Side-chain swaps in a minibinder for a peptidylprolyl isomerase

The target is a peptidylprolyl isomerase from Cyanophyceae, or possibly one domain of it.

Target sequence: MVNKSGTSVTNDEIVSFLKEQLQYKEFCQKILSQRAIHRAVQEREITVTSDEIQAEADRQRLVRRLEKASDTLAWLTDQRISPDDWEAGIQQGILAKKLAETLFASEVEKYFAQNRLDYEQVLLYQIIVPYERLARELFYQIEEEEISFYHAAHLYDIEKKRRELCGYEGQLNRRHLKADIAALVFGATPGEIIGPHQTDLGYHLFKVEEFIPAELTEEYSQKIIQKLFKEWLVSEVNYLLHNASSL

Starting minibinder sequence: SVEEDMKAFFNTLLPEIDELLKEKTPDEVLKKMAKKYVIKMNLEERKEFFKLLMGYLYGDDDF

Structure prediction before any mutation:
Amino acid sequence: MVNKSGTSVTNDEIVSFLKEQLQYKEFCQKILSQRAIHRAVQEREITVTSDEIQAEADRQRLVRRLEKASDTLAWLTDQRISPDDWEAGIQQGILAKKLAETLFASEVEKYFAQNRLDYEQVLLYQIIVPYERLARELFYQIEEEEISFYHAAHLYDIEKKRRELCGYEGQLNRRHLKADIAALVFGATPGEIIGPHQTDLGYHLFKVEEFIPAELTEEYSQKIIQKLFKEWLVSEVNYLLHNASSL
Amino acid sequence: SVEEDMKAFFNTLLPEIDELLKEKTPDEVLKKMAKKYVIKMNLEERKEFFKLLMGYLYGDDDF
Repeated sequence: MVNKSGTSVTNDEIVSFLKEQLQYKEFCQKILSQRAIHRAVQEREITVTSDEIQAEADRQRLVRRLEKASDTLAWLTDQRISPDDWEAGIQQGILAKKLAETLFASEVEKYFAQNRLDYEQVLLYQIIVPYERLARELFYQIEEEEISFYHAAHLYDIEKKRRELCGYEGQLNRRHLKADIAALVFGATPGEIIGPHQTDLGYHLFKVEEFIPAELTEEYSQKIIQKLFKEWLVSEVNYLLHNASSL
Repeated sequence: SVEEDMKAFFNTLLPEIDELLKEKTPDEVLKKMAKKYVIKMNLEERKEFFKLLMGYLYGDDDF
């Protein structure tokens, strides 16, 4: 019988490689996170049905274009995992998601309200020019309606891409902007020309066309749940590591 | 091409643009059309759209 021992990889070789690559801690923390999830899931009697596992398996097959059962088996063989390994991973993923929702779904509205500023958007235009005097001259020409903001951006911005977009930046959150720029832009009156403001890129003029109110969407709700869940897991793992070290 | 596709699309918008211009300045029309249509465009489509829109609203000597 031909054996793949010349190409087989042992568990010790995998661990040694992870240590050499400075990845060993990361995987240990992932395992500890799974233990924290398992305990919390059991305490709360959270379960997963075979239908839920099958639906997720089907979704993963669709994404990977695994149309036939033989395609799925070939893929699992290539991954070096069994069908049972694949199902266990699916089950763990579903349980983690249910746990996150159980722990934090009720906290979403509070978090969103406390952090509303992070979810507000602005419809923004800007002009960047290399000299303060030019920025001031453009400011006054725009204020006196000698040239429009968008026309000035098209003619004078230092960068071709911004000139071609007539200064259009689109709908931006605070996190898309450096803190000093975010403070100026989100503190403005719509239609107001802001600047000149100096950065490493040059002298900026900004125009806020509209503030777009923060709305709690399903997408934001899920992102908030996952953020709070990740923070909870970090705390649980740190507790386990500190107690293990002390004992 | 992107230029040909955007020209054709822009031409379908001319009645809407002309109607807006009855009540609004070119700047007001530019920002309204950008808000309505540009958000779903890729970068090359946006560049061409703004070129056509600026040319129509402000004339060719600006380009």

Nothing here is measured by experiment; the structures and binding effects are all computational predictions.

Problem. K35, in the binder's second helix, rests against target L123 and forms a salt bridge with target E210. What does the swap K35→F do?

Solution. Predicted binding is weaker, and the candidate cannot be placed reliably on the target. Phenylalanine could suit a leucine neighbor, but it cannot pair with glutamate, so the lost charge is a likely cause. The parent sequence, meaning the best design so far, keeps K35.

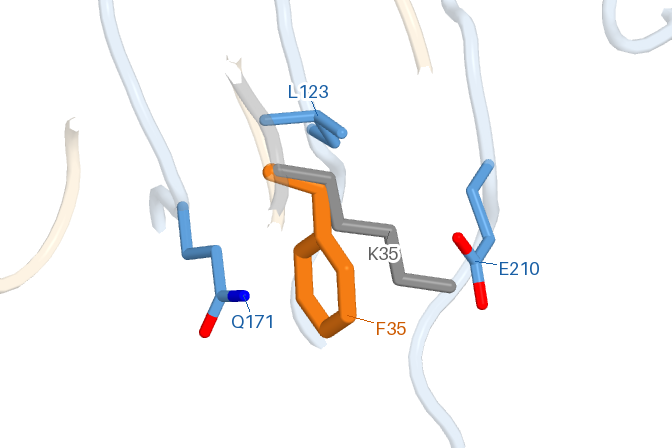
K35→F overlaid on the parent's pose near target L123, Q171 and E210, with the old side chain gray, the new one orange and target residues blue. Throughout, dashed lines are the polar contacts of just the one model drawn; the text counts only contacts that most of the models share.

Problem. One helical turn away, binder K31 lies against target Y150 and makes a salt bridge with target E209. How does K31→Y fare?

Solution. This candidate has weaker predicted binding and is set aside. Its pose is uncertain, so no new contacts can be assigned. The bulky ring may fit poorly here, giving up the charge pair without compensation.

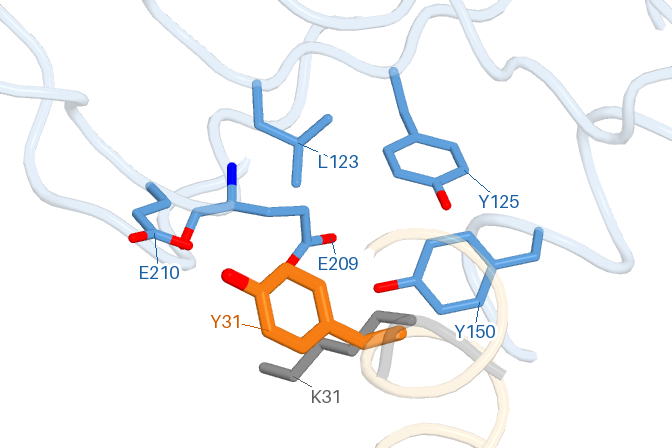
K31→Y overlaid on the parent's pose, with target L123, Y125, Y150, E209 and E210.

Problem. The swap K31→F puts a ring without a hydroxyl in place of the same lysine, beside target Y150 and E209. What should we expect?

Solution. Predicted binding is weaker than with lysine, which stays. No dependable pose emerges here either. Since both aromatics lose ground, the ring's size or shape is a likelier obstacle than tyrosine's hydroxyl.

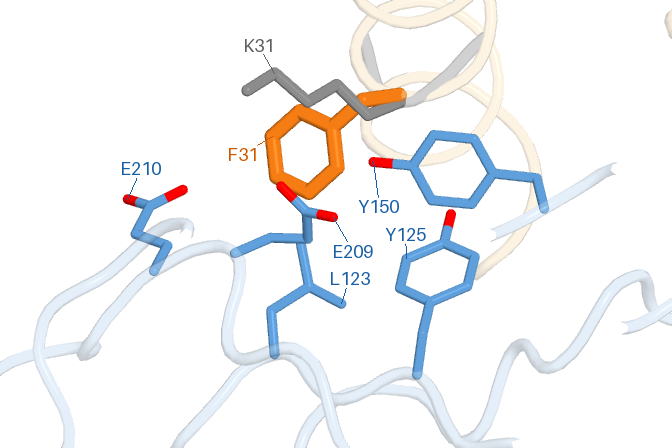
K31→F overlaid on the parent's pose, with target L123, Y125, Y150, E209 and E210.

Problem. Binder D27, also in the second helix, hydrogen-bonds to target S148 and touches target Y150. What follows from D27→L?

Solution. The swap weakens predicted binding, so D27 remains. The model settles on no clear arrangement for the complex. Leucine's side chain cannot form hydrogen bonds, and a polar group probably suits the neighboring serine better.

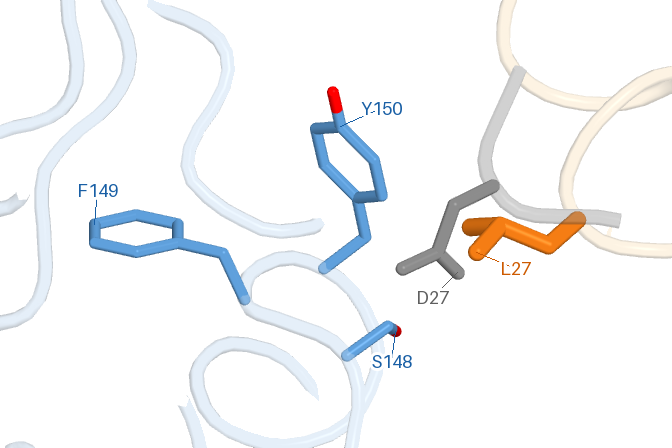
D27→L with target S148, F149 and Y150.

Problem. In the binder's third helix, M54 nestles against target H151, H154 and C166. What happens with M54→N?

Solution. Binding is predicted to be weaker, and the parent sequence keeps methionine. The candidate's contacts are unresolved, but short, polar asparagine probably cannot fill the space that a long, flexible, nonpolar side chain occupies.

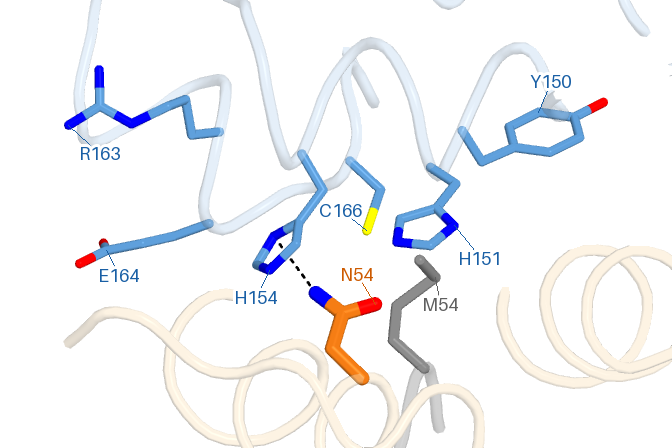
M54→N with target Y150, H151, H154, R163, E164 and C166.

Problem. The methyl group of binder A34, in the second helix, meets target Y168. How does the interface respond to A34→L?

Solution. Weaker predicted binding leaves alanine in place. There is no trustworthy pose to inspect, though one plausible reading is that the helix passes too close to the tyrosine to admit a leucine.

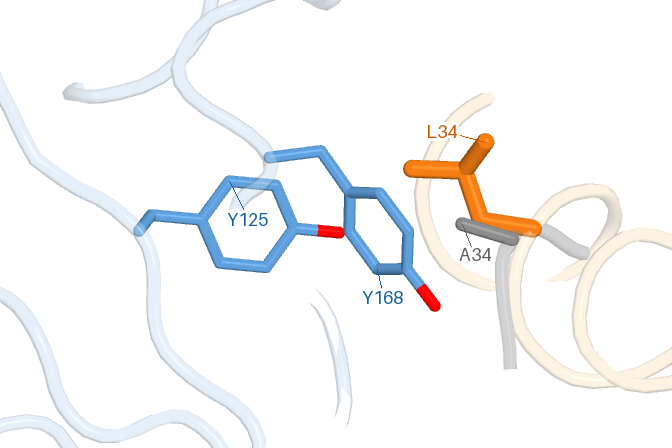
A34→L with target Y125 and Y168.

Problem. Binder K31 still touches target Y150 and pairs with target E209. What does K31→P do?

Solution. Predicted binding is far stronger, and this candidate becomes the parent sequence. P31 gives up the salt bridge but fits against target Y125 as well as Y150 and E209. Binder M54 gains contact with target Y150, and binder Y58 with target S148. Meanwhile, binder D27 loses its hydrogen bond to target S148 and its packing against Y150, and binder I39 eases away from target Q171.

Proline's compact ring probably suits a space between the tyrosines that the aromatic swaps fit poorly. Proline often disrupts helices, but it tends to be tolerated near their beginning, which may apply here.

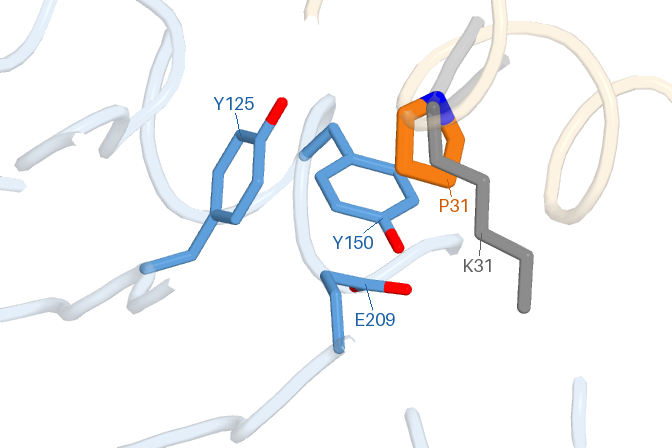
K31→P with target Y125, Y150 and E209.

Problem. K47, in the binder's third helix, lies along target E164 and forms a salt bridge with it. What is the effect of K47→A?

Solution. Predicted binding is about the same, and the swap is not carried forward. Alanine only grazes target E164 and L165. The salt bridge apparently adds little, perhaps because water competes well for both charges.

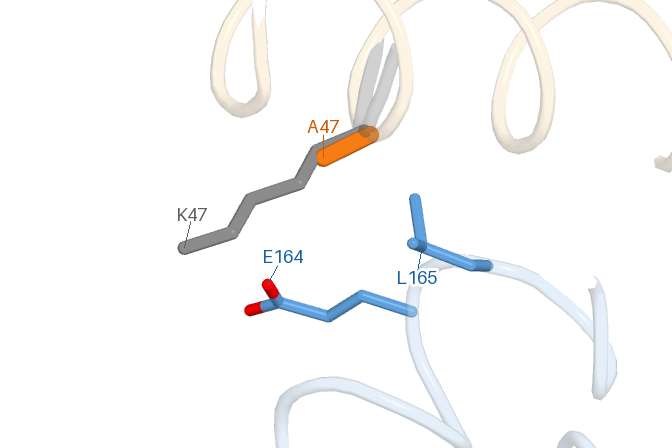
K47→A with target E164 and L165.

Problem. Binder I39, in the second helix, now makes only glancing contact with target Y168 and Q171. Where does I39→P lead?

Solution. It gives stronger predicted binding, and P39 joins the parent sequence. The proline itself just brushes target Y168, while binder A34 settles against that ring. The proline's own contacts do not explain the gain; it may act by shaping the local backbone and positioning its neighbors.

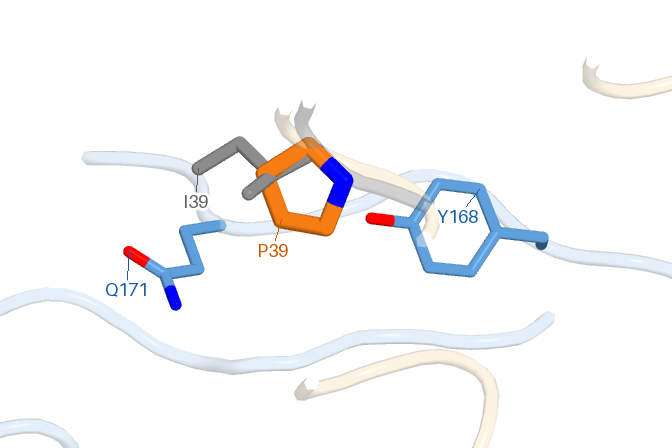
I39→P with target Y168 and Q171.

Problem. Next door, binder V38 leans on target Y168. How does V38→L compare?

Solution. Predicted binding comes out weaker, so valine is retained. Leucine still touches target Y168, and binder L43 gains contact with target L165, but binder A34 loses its hold on the tyrosine. The longer side chain may prop the helix away from that ring.

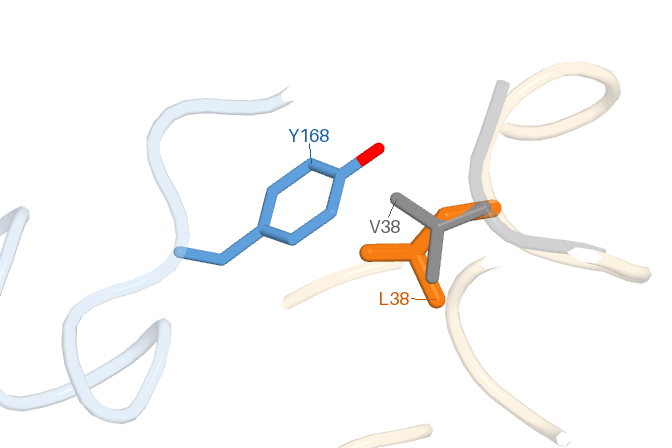
V38→L with target Y168.

Problem. Binder K47 remains paired with target E164. What if the swap is K47→I, bringing a branched, nonpolar side chain?

Solution. Predicted binding is essentially unchanged, and lysine stays. Isoleucine lies against target E164 with no salt bridge. Together with the alanine candidate, this suggests that neither charge nor bulk matters much here.

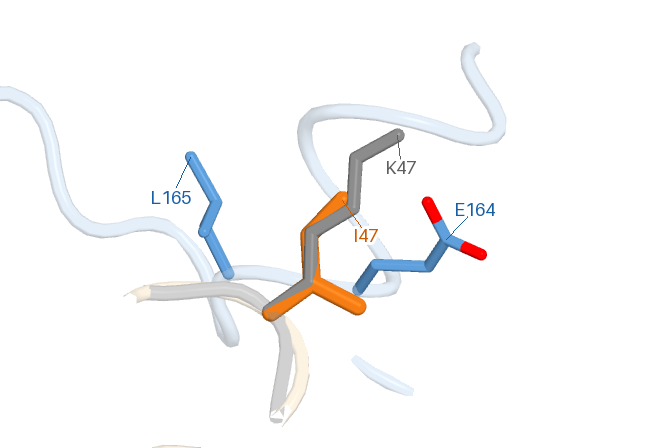
K47→I with target E164 and L165.

Problem. Binder F50, in the third helix, spans target L165, C166 and Y168. What comes of F50→I?

Solution. The candidate is predicted to bind far more weakly and is dropped. It has no well-defined position on the target. Both residues are hydrophobic, so the reach and flat face of phenylalanine are probably what this patch requires.

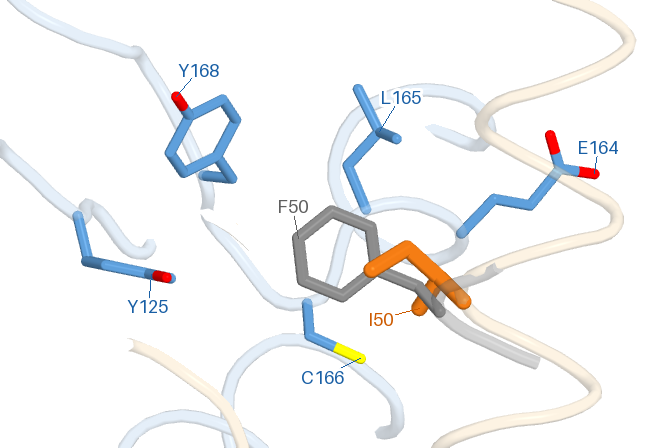
F50→I with target Y125, E164, L165, C166 and Y168.

Problem. In the current parent sequence, D27 sits against target S148. What does lengthening it by one carbon, D27→E, do?

Solution. There is little change in predicted binding, and D27 is kept. Glutamate also touches target S148; binder M54 gains contact with target H154, while binder Y58 loses contact with the serine. These shifts may offset each other. Either acid seems acceptable here, unlike leucine in the starting design.

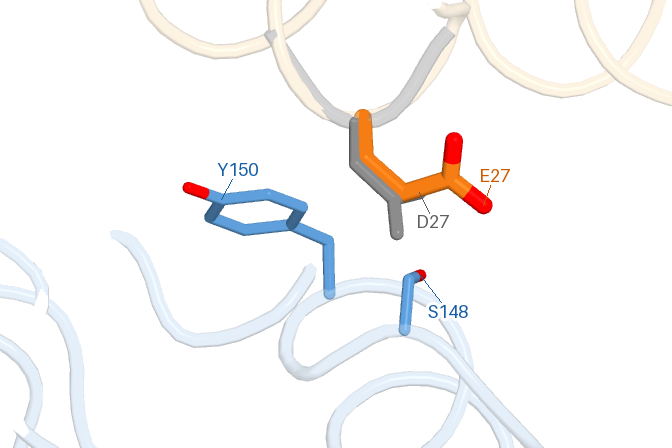
D27→E with target S148 and Y150.

Problem. D60, in the loop at the binder's end, has no consistent contact with the target. How does D60→I fare?

Solution. Predicted binding is stronger, and I60 enters the parent sequence. Isoleucine rests on target H151, and binder F63 gains contact with target C166. A nonpolar side chain against the histidine ring plausibly anchors the loop and extends the interface.

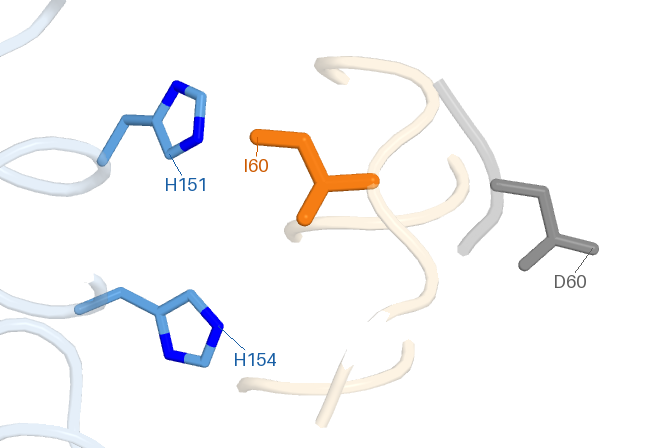
D60→I with target H151 and H154, the old binder overlaid on the new pose.

Problem. In the same loop, binder D62 only skims target H154 and L155. What should we expect from D62→Y?

Solution. The result is weaker predicted binding, so aspartate stays. Tyrosine makes only faint contact with target H154, and binder F63 comes away from target C166. The ring may unsettle the loop without finding a useful surface of its own.

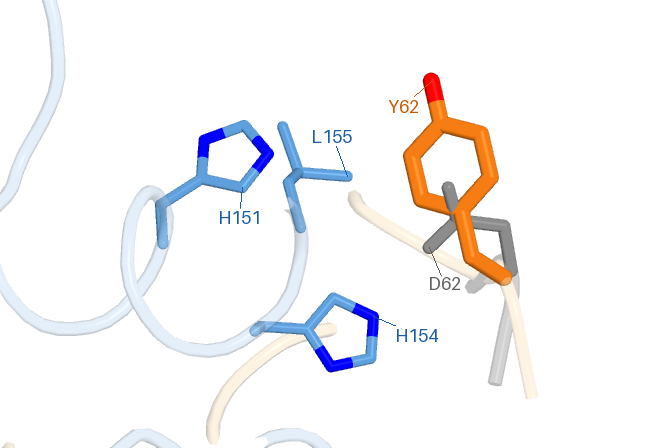
D62→Y with target H151, H154 and L155.

Problem. Binder P31 is tucked against target Y125, Y150 and E209. What happens with P31→R?

Solution. Predicted binding is weaker, and the parent sequence keeps proline. Arginine hydrogen-bonds to target Y150 and forms a salt bridge with target E209, but it no longer lies against target Y125 and brings its positive charge near target K207. Binder D27 regains its hydrogen bond to target S148 and its packing against Y150, while binder A34 and M54 lose contact with target Y168 and Y150, respectively. Poorer packing and charge repulsion probably outweigh the added polar bonds.

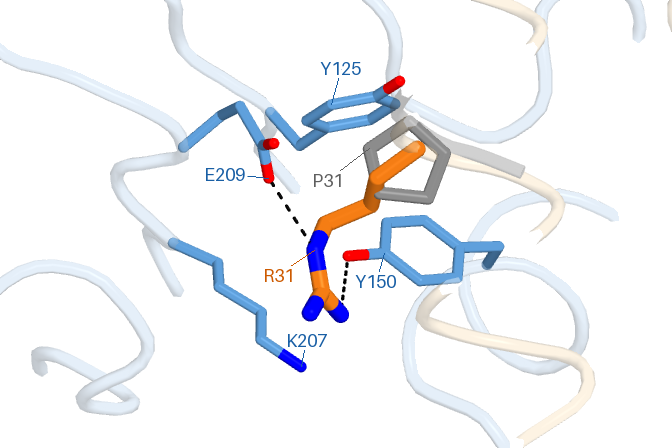
P31→R with target Y125, Y150, K207 and E209.

The best design overall carries K31→P, I39→P and D60→I. Its predicted binding is far stronger than that of the starting design, and its interface is modelled with confidence.

Final minibinder sequence: SVEEDMKAFFNTLLPEIDELLKEKTPDEVLPKMAKKYVPKMNLEERKEFFKLLMGYLYGIDDF

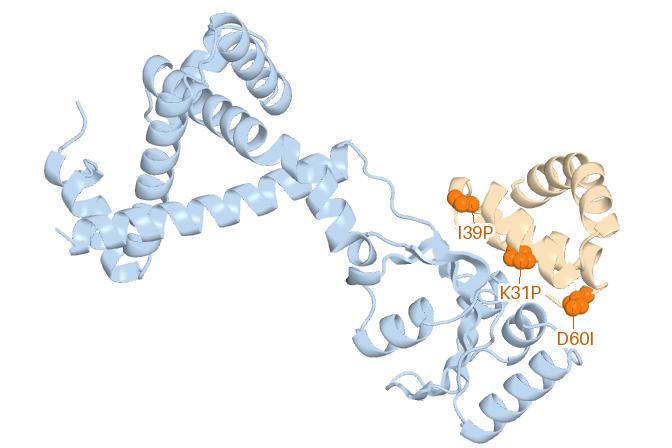
The final complex, with the target pale blue, the binder pale orange and the side chains that differ from the start shown as orange spheres.

What, then, does this target want from a binder? Along the second helix, the predictions favor a close fit of compact side chains against the target's tyrosines. Binder P31, alongside L30, meets target Y125 and Y150, while binder A34 and V38 meet target Y168. They also favor lysine at binder position 35, opposite target E210, an acidic residue at 27, and proline at 39, whose benefit seems indirect.

On the third helix and the loop, the predictions favor an aromatic ring at binder position 50, across target L165, C166 and Y168, and methionine at 54, against target Y150, H151 and C166. Nonpolar binder I60 covers target H151, with binder F63 reaching target H154, E164 and C166. Binder position 47 is permissive despite its salt bridge.

The predictions argue against aromatic or long, charged side chains at binder position 31, leucine at 27, 34 or 38, phenylalanine at 35, asparagine at 54, tyrosine at 62, and especially isoleucine at 50. Across these candidates, they favor a matching shape over simply adding bulk or charge pairs.